Client: The target is a GDSL family lipase from Hyphomonas: MVFLGDSLTAGFGLAAEEALPEQVANVLKAEGIEARVVNAGVSGDTTANGLARFDWSVTAANADMVVIALGANDYLMGITPELAKQNLSAIIQKAKDNNIDCILVDLQPRSAMEEGGRDAAFASIYPDLAAQFGLIYYPSLMNGVENQPDLLQSDGLHPTSQGVRVMAENLAHFLEPVIERYE

The starting binder is a nanobody: QVQLVESGGGLVQAGGSLRLSCAASGATISSLTVTWFRQAPGKEREFVAAVMNFVGTTTYLPSVKGRFTISRDNAKNTVYLQMSSLKPEDTAVYYCGGAKITGFWLRGLKWYWGQGTQVTVSS

Where does it sit?

Consultant: With each chain numbered sequentially, not by an antibody scheme, binder T35, A50, M52, T59 and W111 surround target M77. CDR3 also covers a hydrophobic surface including target Y75, L76, M142 and L157, and binder R107 forms a salt bridge with target E146. All structures and binding changes here are computed predictions, not measurements.

Client: What does the first round, A50L/G103Y, do?

Consultant: A50 in CDR2 touches target M77, while G103 in CDR3 has no steady partner. The pair is predicted to destabilize the complex greatly. No reliable pose emerges, so neither mutation can be singled out. The parent sequence, our best so far, changes only when a variant beats it.

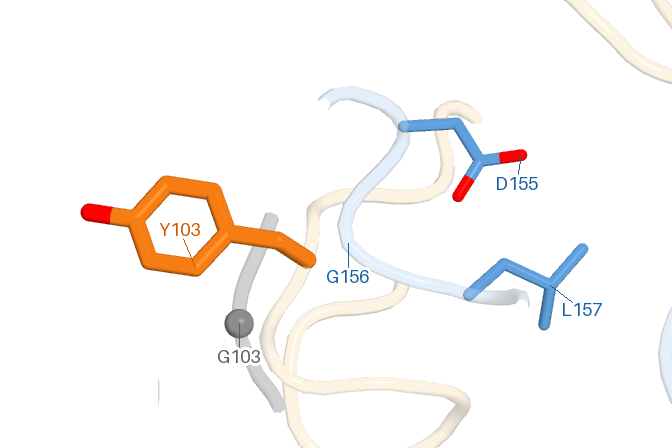
G103Y is overlaid on the earlier pose near target D155, G156 and L157, with the old side chain gray, the new one orange and target residues blue. These views use one predicted model apiece and draw its polar contacts as dashes; some don't hold up in repeat predictions, and the text doesn't count them.

Client: And I101V?

Consultant: I101 in CDR3 rests against target L76 and L157. The mutation is predicted to be neutral. Valine only grazes both, suggesting that this packing contributes little. Isoleucine stays.

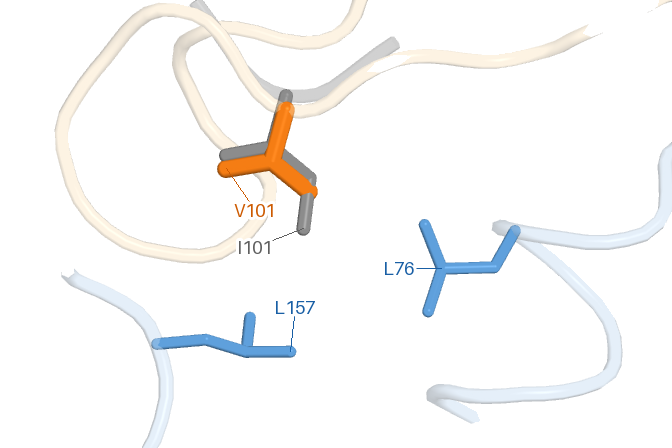
I101V is shown with target L76 and L157.

Client: What about F104Y?

Consultant: F104 in CDR3 contacts target V145, E146 and L152. Tyrosine outperforms it in silico and joins the parent sequence. The ring now meets target P149 and L152, while binder W105 gains a backbone hydrogen bond with target G156. The more polar ring may seat the loop better.

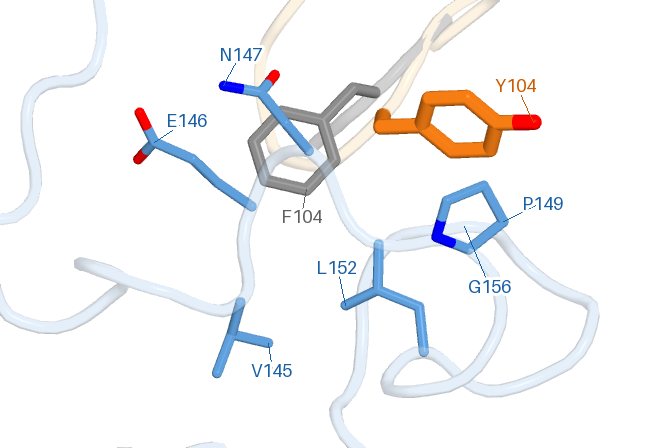
F104Y is shown with target V145, E146, P149 and L152.

Client: How does L106F fare?

Consultant: L106 in CDR3 nestles among target A72, Y75, L76 and P109. The variant underperforms in silico. Phenylalanine keeps only A72 and Y75, and binder W105 loses a hydrogen bond to the target backbone. A rigid ring probably fits this space poorly.

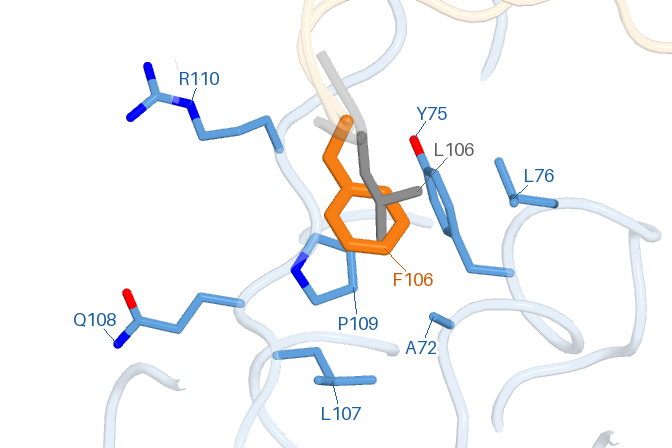
L106F is shown with target A72, Y75, L76 and P109.

Client: And Y104V/L106S?

Consultant: Y104 touches target P149 and L152, and L106 occupies that same hydrophobic patch. The pair is predicted to be neutral and is not kept. Valine retains both partners and adds target N147, while S106 forms hydrogen bonds with target S111 and E146, largely through its backbone. These may offset the lost packing.

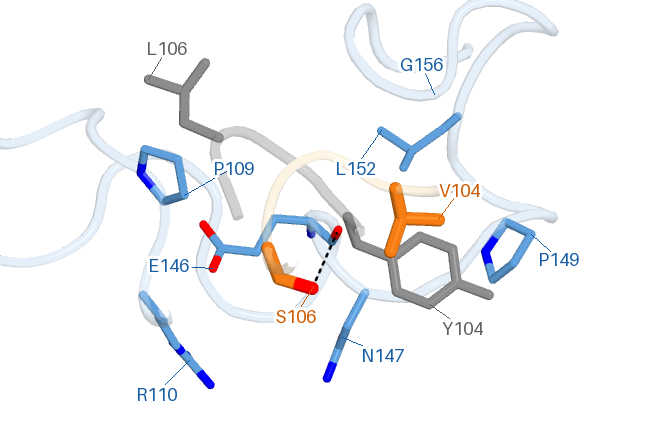
Y104V/L106S is shown near target E146, N147, P149 and L152, with the old binder overlaid on the new pose.

Client: What happens with A99L/R107K?

Consultant: In CDR3, A99 grazes target L76, while R107 pairs with target E146 and hydrogen-bonds to N147. This round is predicted to be strongly deleterious. Leucine gains packing against L76, but lysine loses both polar links and lies near target R110. Charge repulsion may contribute, though the two mutations cannot be separated.

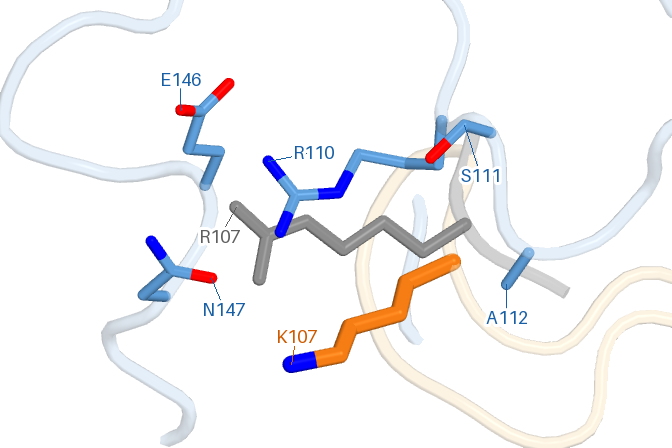
R107K is shown with target R110, E146 and N147.

Client: What about W105Y?

Consultant: W105 in CDR3 contacts target L8, A72, M142, E146 and L157, and hydrogen-bonds to the backbones of L107 and G156. Predicted stability is about the same, so tryptophan stays. Tyrosine preserves both bonds and much of the packing, which may explain the tolerance.

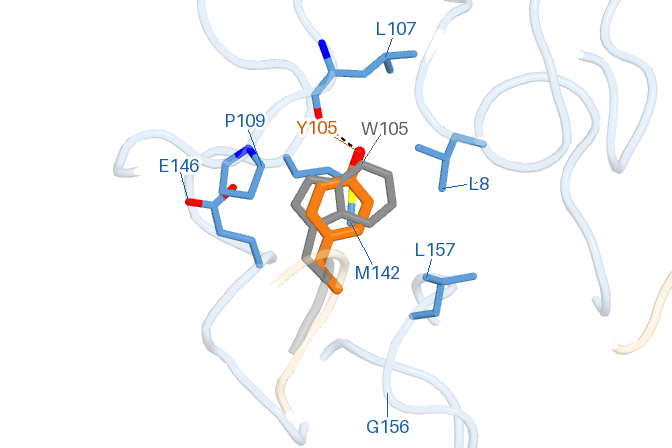
W105Y is shown with target L8, L107, M142 and G156.

Client: And F54Y?

Consultant: F54 in CDR2 has no consistent contact with the target. The mutation is predicted to stabilize the complex and is carried forward. Tyrosine hydrogen-bonds to target S7, N73 and the G44 backbone, and lies against F12 and H158. Its hydroxyl probably anchors a previously loose ring.

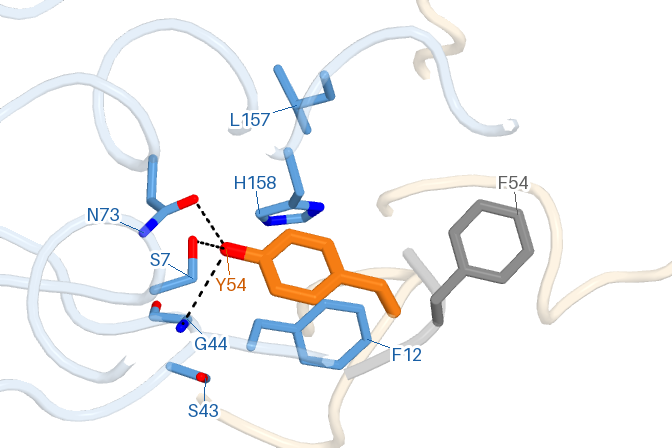
F54Y is shown with target S7, F12, G44, N73 and H158.

Client: What does G103V do?

Consultant: G103 now just brushes target G156. Valine underperforms badly in silico. It finds no steady partner, and binder W105 loses its hydrogen bond to target L107. The loop may need a backbone shape that glycine adopts most easily.

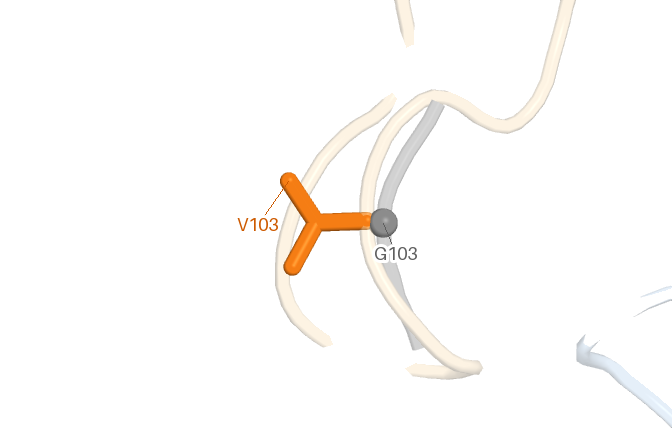
G103V is shown with no target residue close enough to draw.

Client: How about T33N/R107S?

Consultant: T33 in CDR1 touches target M77, and R107 now sits near the like-charged target R110. The pair is predicted to be deleterious. Asparagine loses M77 and scarcely reaches target L76, while serine rests against R110. Any relief from repulsion seems insufficient, though either mutation could carry the cost.

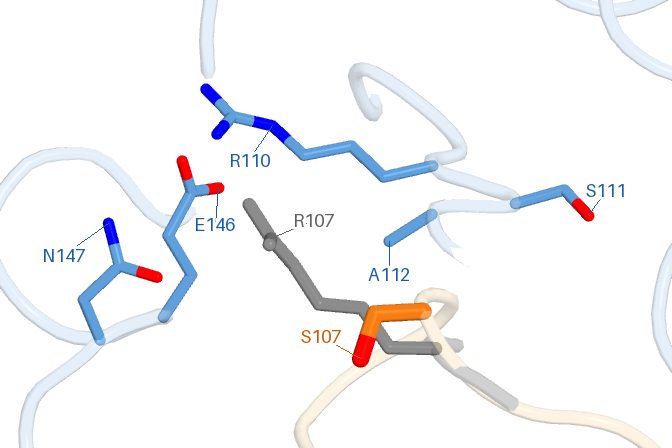
R107S is shown with target R110, S111 and E146.

Client: And V55D?

Consultant: V55 in CDR2 lies against target F12 and S43. Aspartate is predicted to destabilize the complex. It keeps only F12, and binder Y54 loses its hydrogen bond to target S7. A charge is probably costly to shield from water beside an aromatic ring.

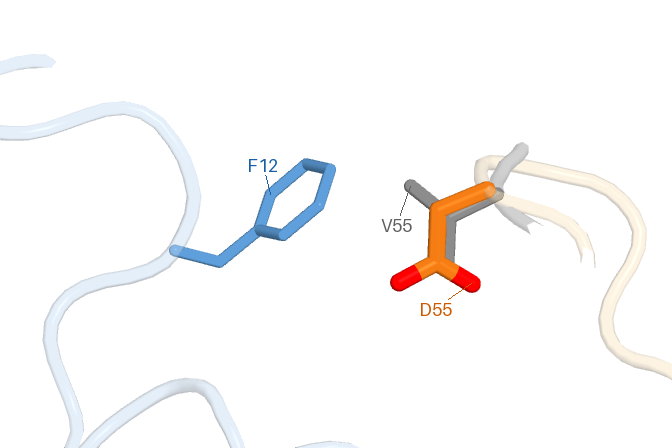
V55D is shown near target F12, with the old binder overlaid on the new pose.

Client: What about the reversal, Y104F?

Consultant: Y104 contacts target P149, L152 and G156. Phenylalanine underperforms in silico. It keeps L152 but trades the others for target E146. Reaching P149 may matter, since both tyrosine and the earlier valine do so.

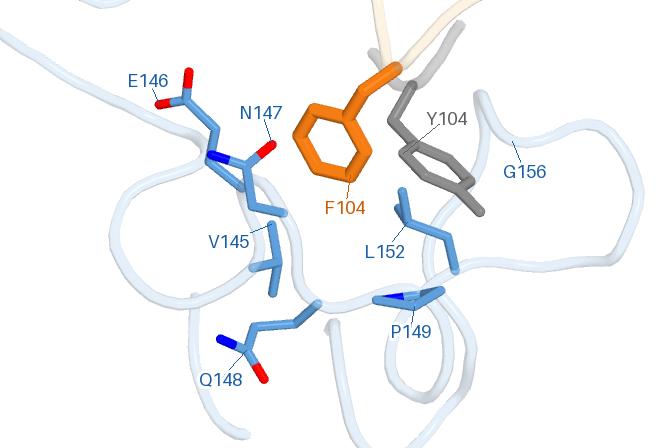
Y104F is shown with target E146, P149, L152 and G156.

Client: How does T57V fare?

Consultant: T57 in CDR2 hydrogen-bonds to the backbone of target S43 and touches G44. The mutation is predicted to be deleterious. Valine is similar in size and keeps G44, so the missing hydroxyl and its bond are the likely cause.

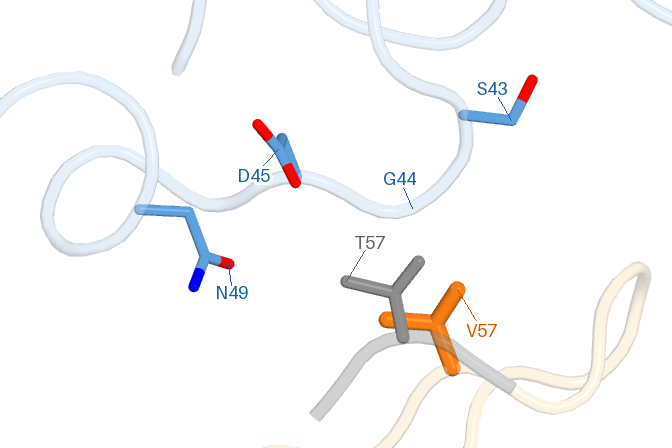
T57V is shown with target S43 and G44.

Client: And G103R?

Consultant: G103 makes only glancing contact with target G156. Arginine is predicted to destabilize the complex severely. It gains no stable partner, the pose shifts, and binder T33 and M52 lose packing. With the valine and tyrosine variants, this suggests that the loop tolerates little bulk here.

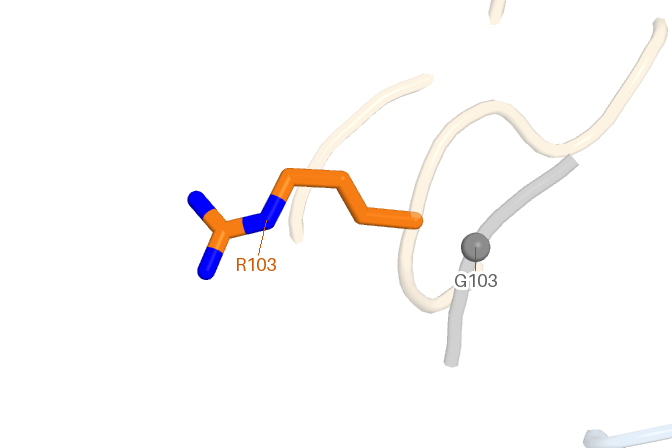
G103R is shown with no target residue near enough to draw.

Client: What does L106A do?

Consultant: L106 touches target A72, Y75, L76, P109 and L157. Alanine underperforms by a wide margin in silico. It leaves that patch for target S111 and E146. Leucine seems to fit better than either alanine or phenylalanine; the earlier serine may have compensated through extra hydrogen bonds or its accompanying mutation.

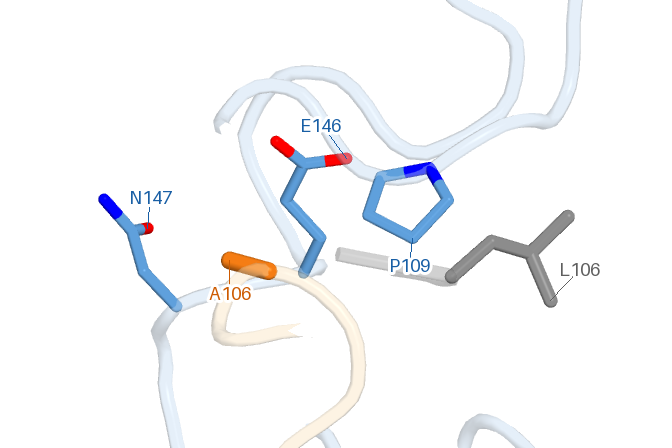
L106A is shown near target P109, E146 and N147, with the old binder overlaid on the new pose.

Client: What about M52L/W105G?

Consultant: M52 in CDR2 contacts target N73, L76 and M77. W105 spans a surface including target L8, M142 and L157, and bonds to L107 and G156. The pair is predicted to be beneficial and enters the parent sequence. Leucine keeps methionine's partners and adds target G44. Glycine retains only the G156 backbone bond, while binder Y104 gains one with target N147. CDR3 may settle differently without the large ring, but neither mutation can take the credit alone.

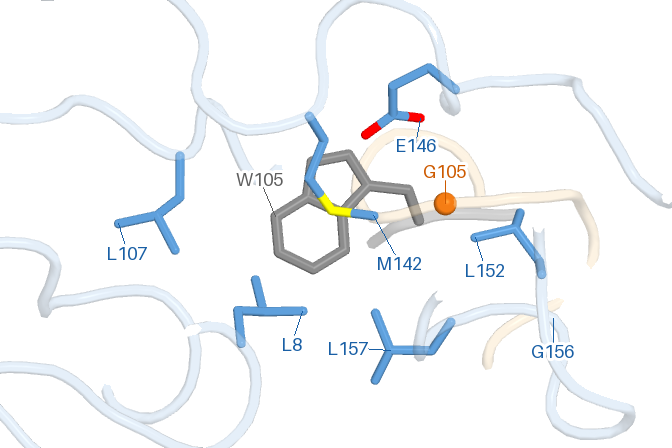
W105G is shown with target L8, M142, G156 and L157.

Client: And L109I?

Consultant: L109 in CDR3 touches target Y75, L76 and R110, with backbone hydrogen bonds to R110 and A112. The swap is predicted to be neutral, so leucine stays. Isoleucine preserves both bonds and the Y75 and L76 packing, which probably suffices.

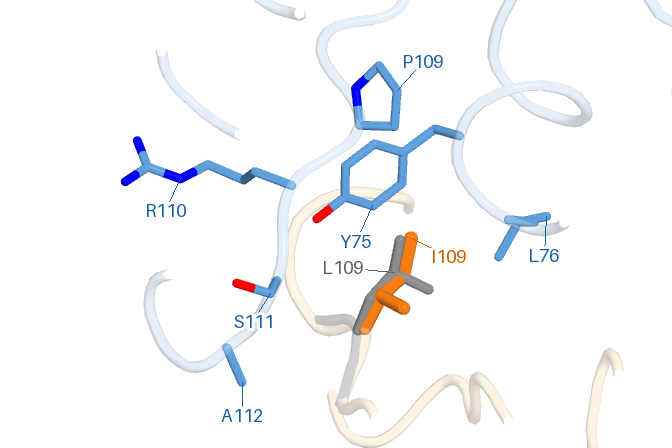
L109I is shown with target Y75, L76, R110 and A112.

Client: Which design is best overall?

Consultant: The one carrying M52L/F54Y/F104Y/W105G, which far outperforms the start in silico and has a confidently predicted interface: QVQLVESGGGLVQAGGSLRLSCAASGATISSLTVTWFRQAPGKEREFVAAVLNYVGTTTYLPSVKGRFTISRDNAKNTVYLQMSSLKPEDTAVYYCGGAKITGYGLRGLKWYWGQGTQVTVSS

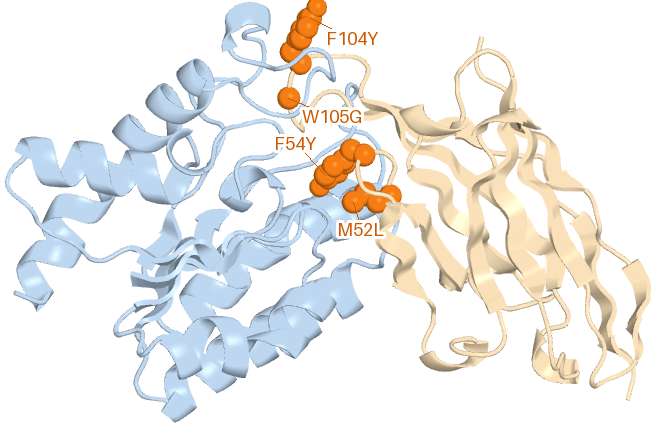
The whole final complex is shown with the target pale blue, the binder pale orange and side chains that differ from the start as orange spheres.

Client: What does this target want from a binder?

Consultant: The predictions favor small or aliphatic side chains around target M77, supplied by binder T33, T35, A50 and L52. Nearby in the binder, they favor tyrosine at 54 to reach target S7 and N73, a hydrophobic residue at 55 against target F12, and threonine at 57.

In CDR3, they favor glycine at 103, tyrosine at 104 against target P149 and L152, and leucine at 106, which ends up against target A72, L107, P109, M142 and L157. Backbone hydrogen bonds from binder positions 104, 105, 106 and 109 hold the loop on the target. Position 105 needs no large ring, at least alongside L52, and 101 and 109 accept similar aliphatic residues.

The predictions argue against bulk at 103, aspartate at 55, losing the hydroxyl at 57 or 104, and alanine or phenylalanine at 106. Keeping binder R107 looks prudent, though that evidence comes only from paired mutations.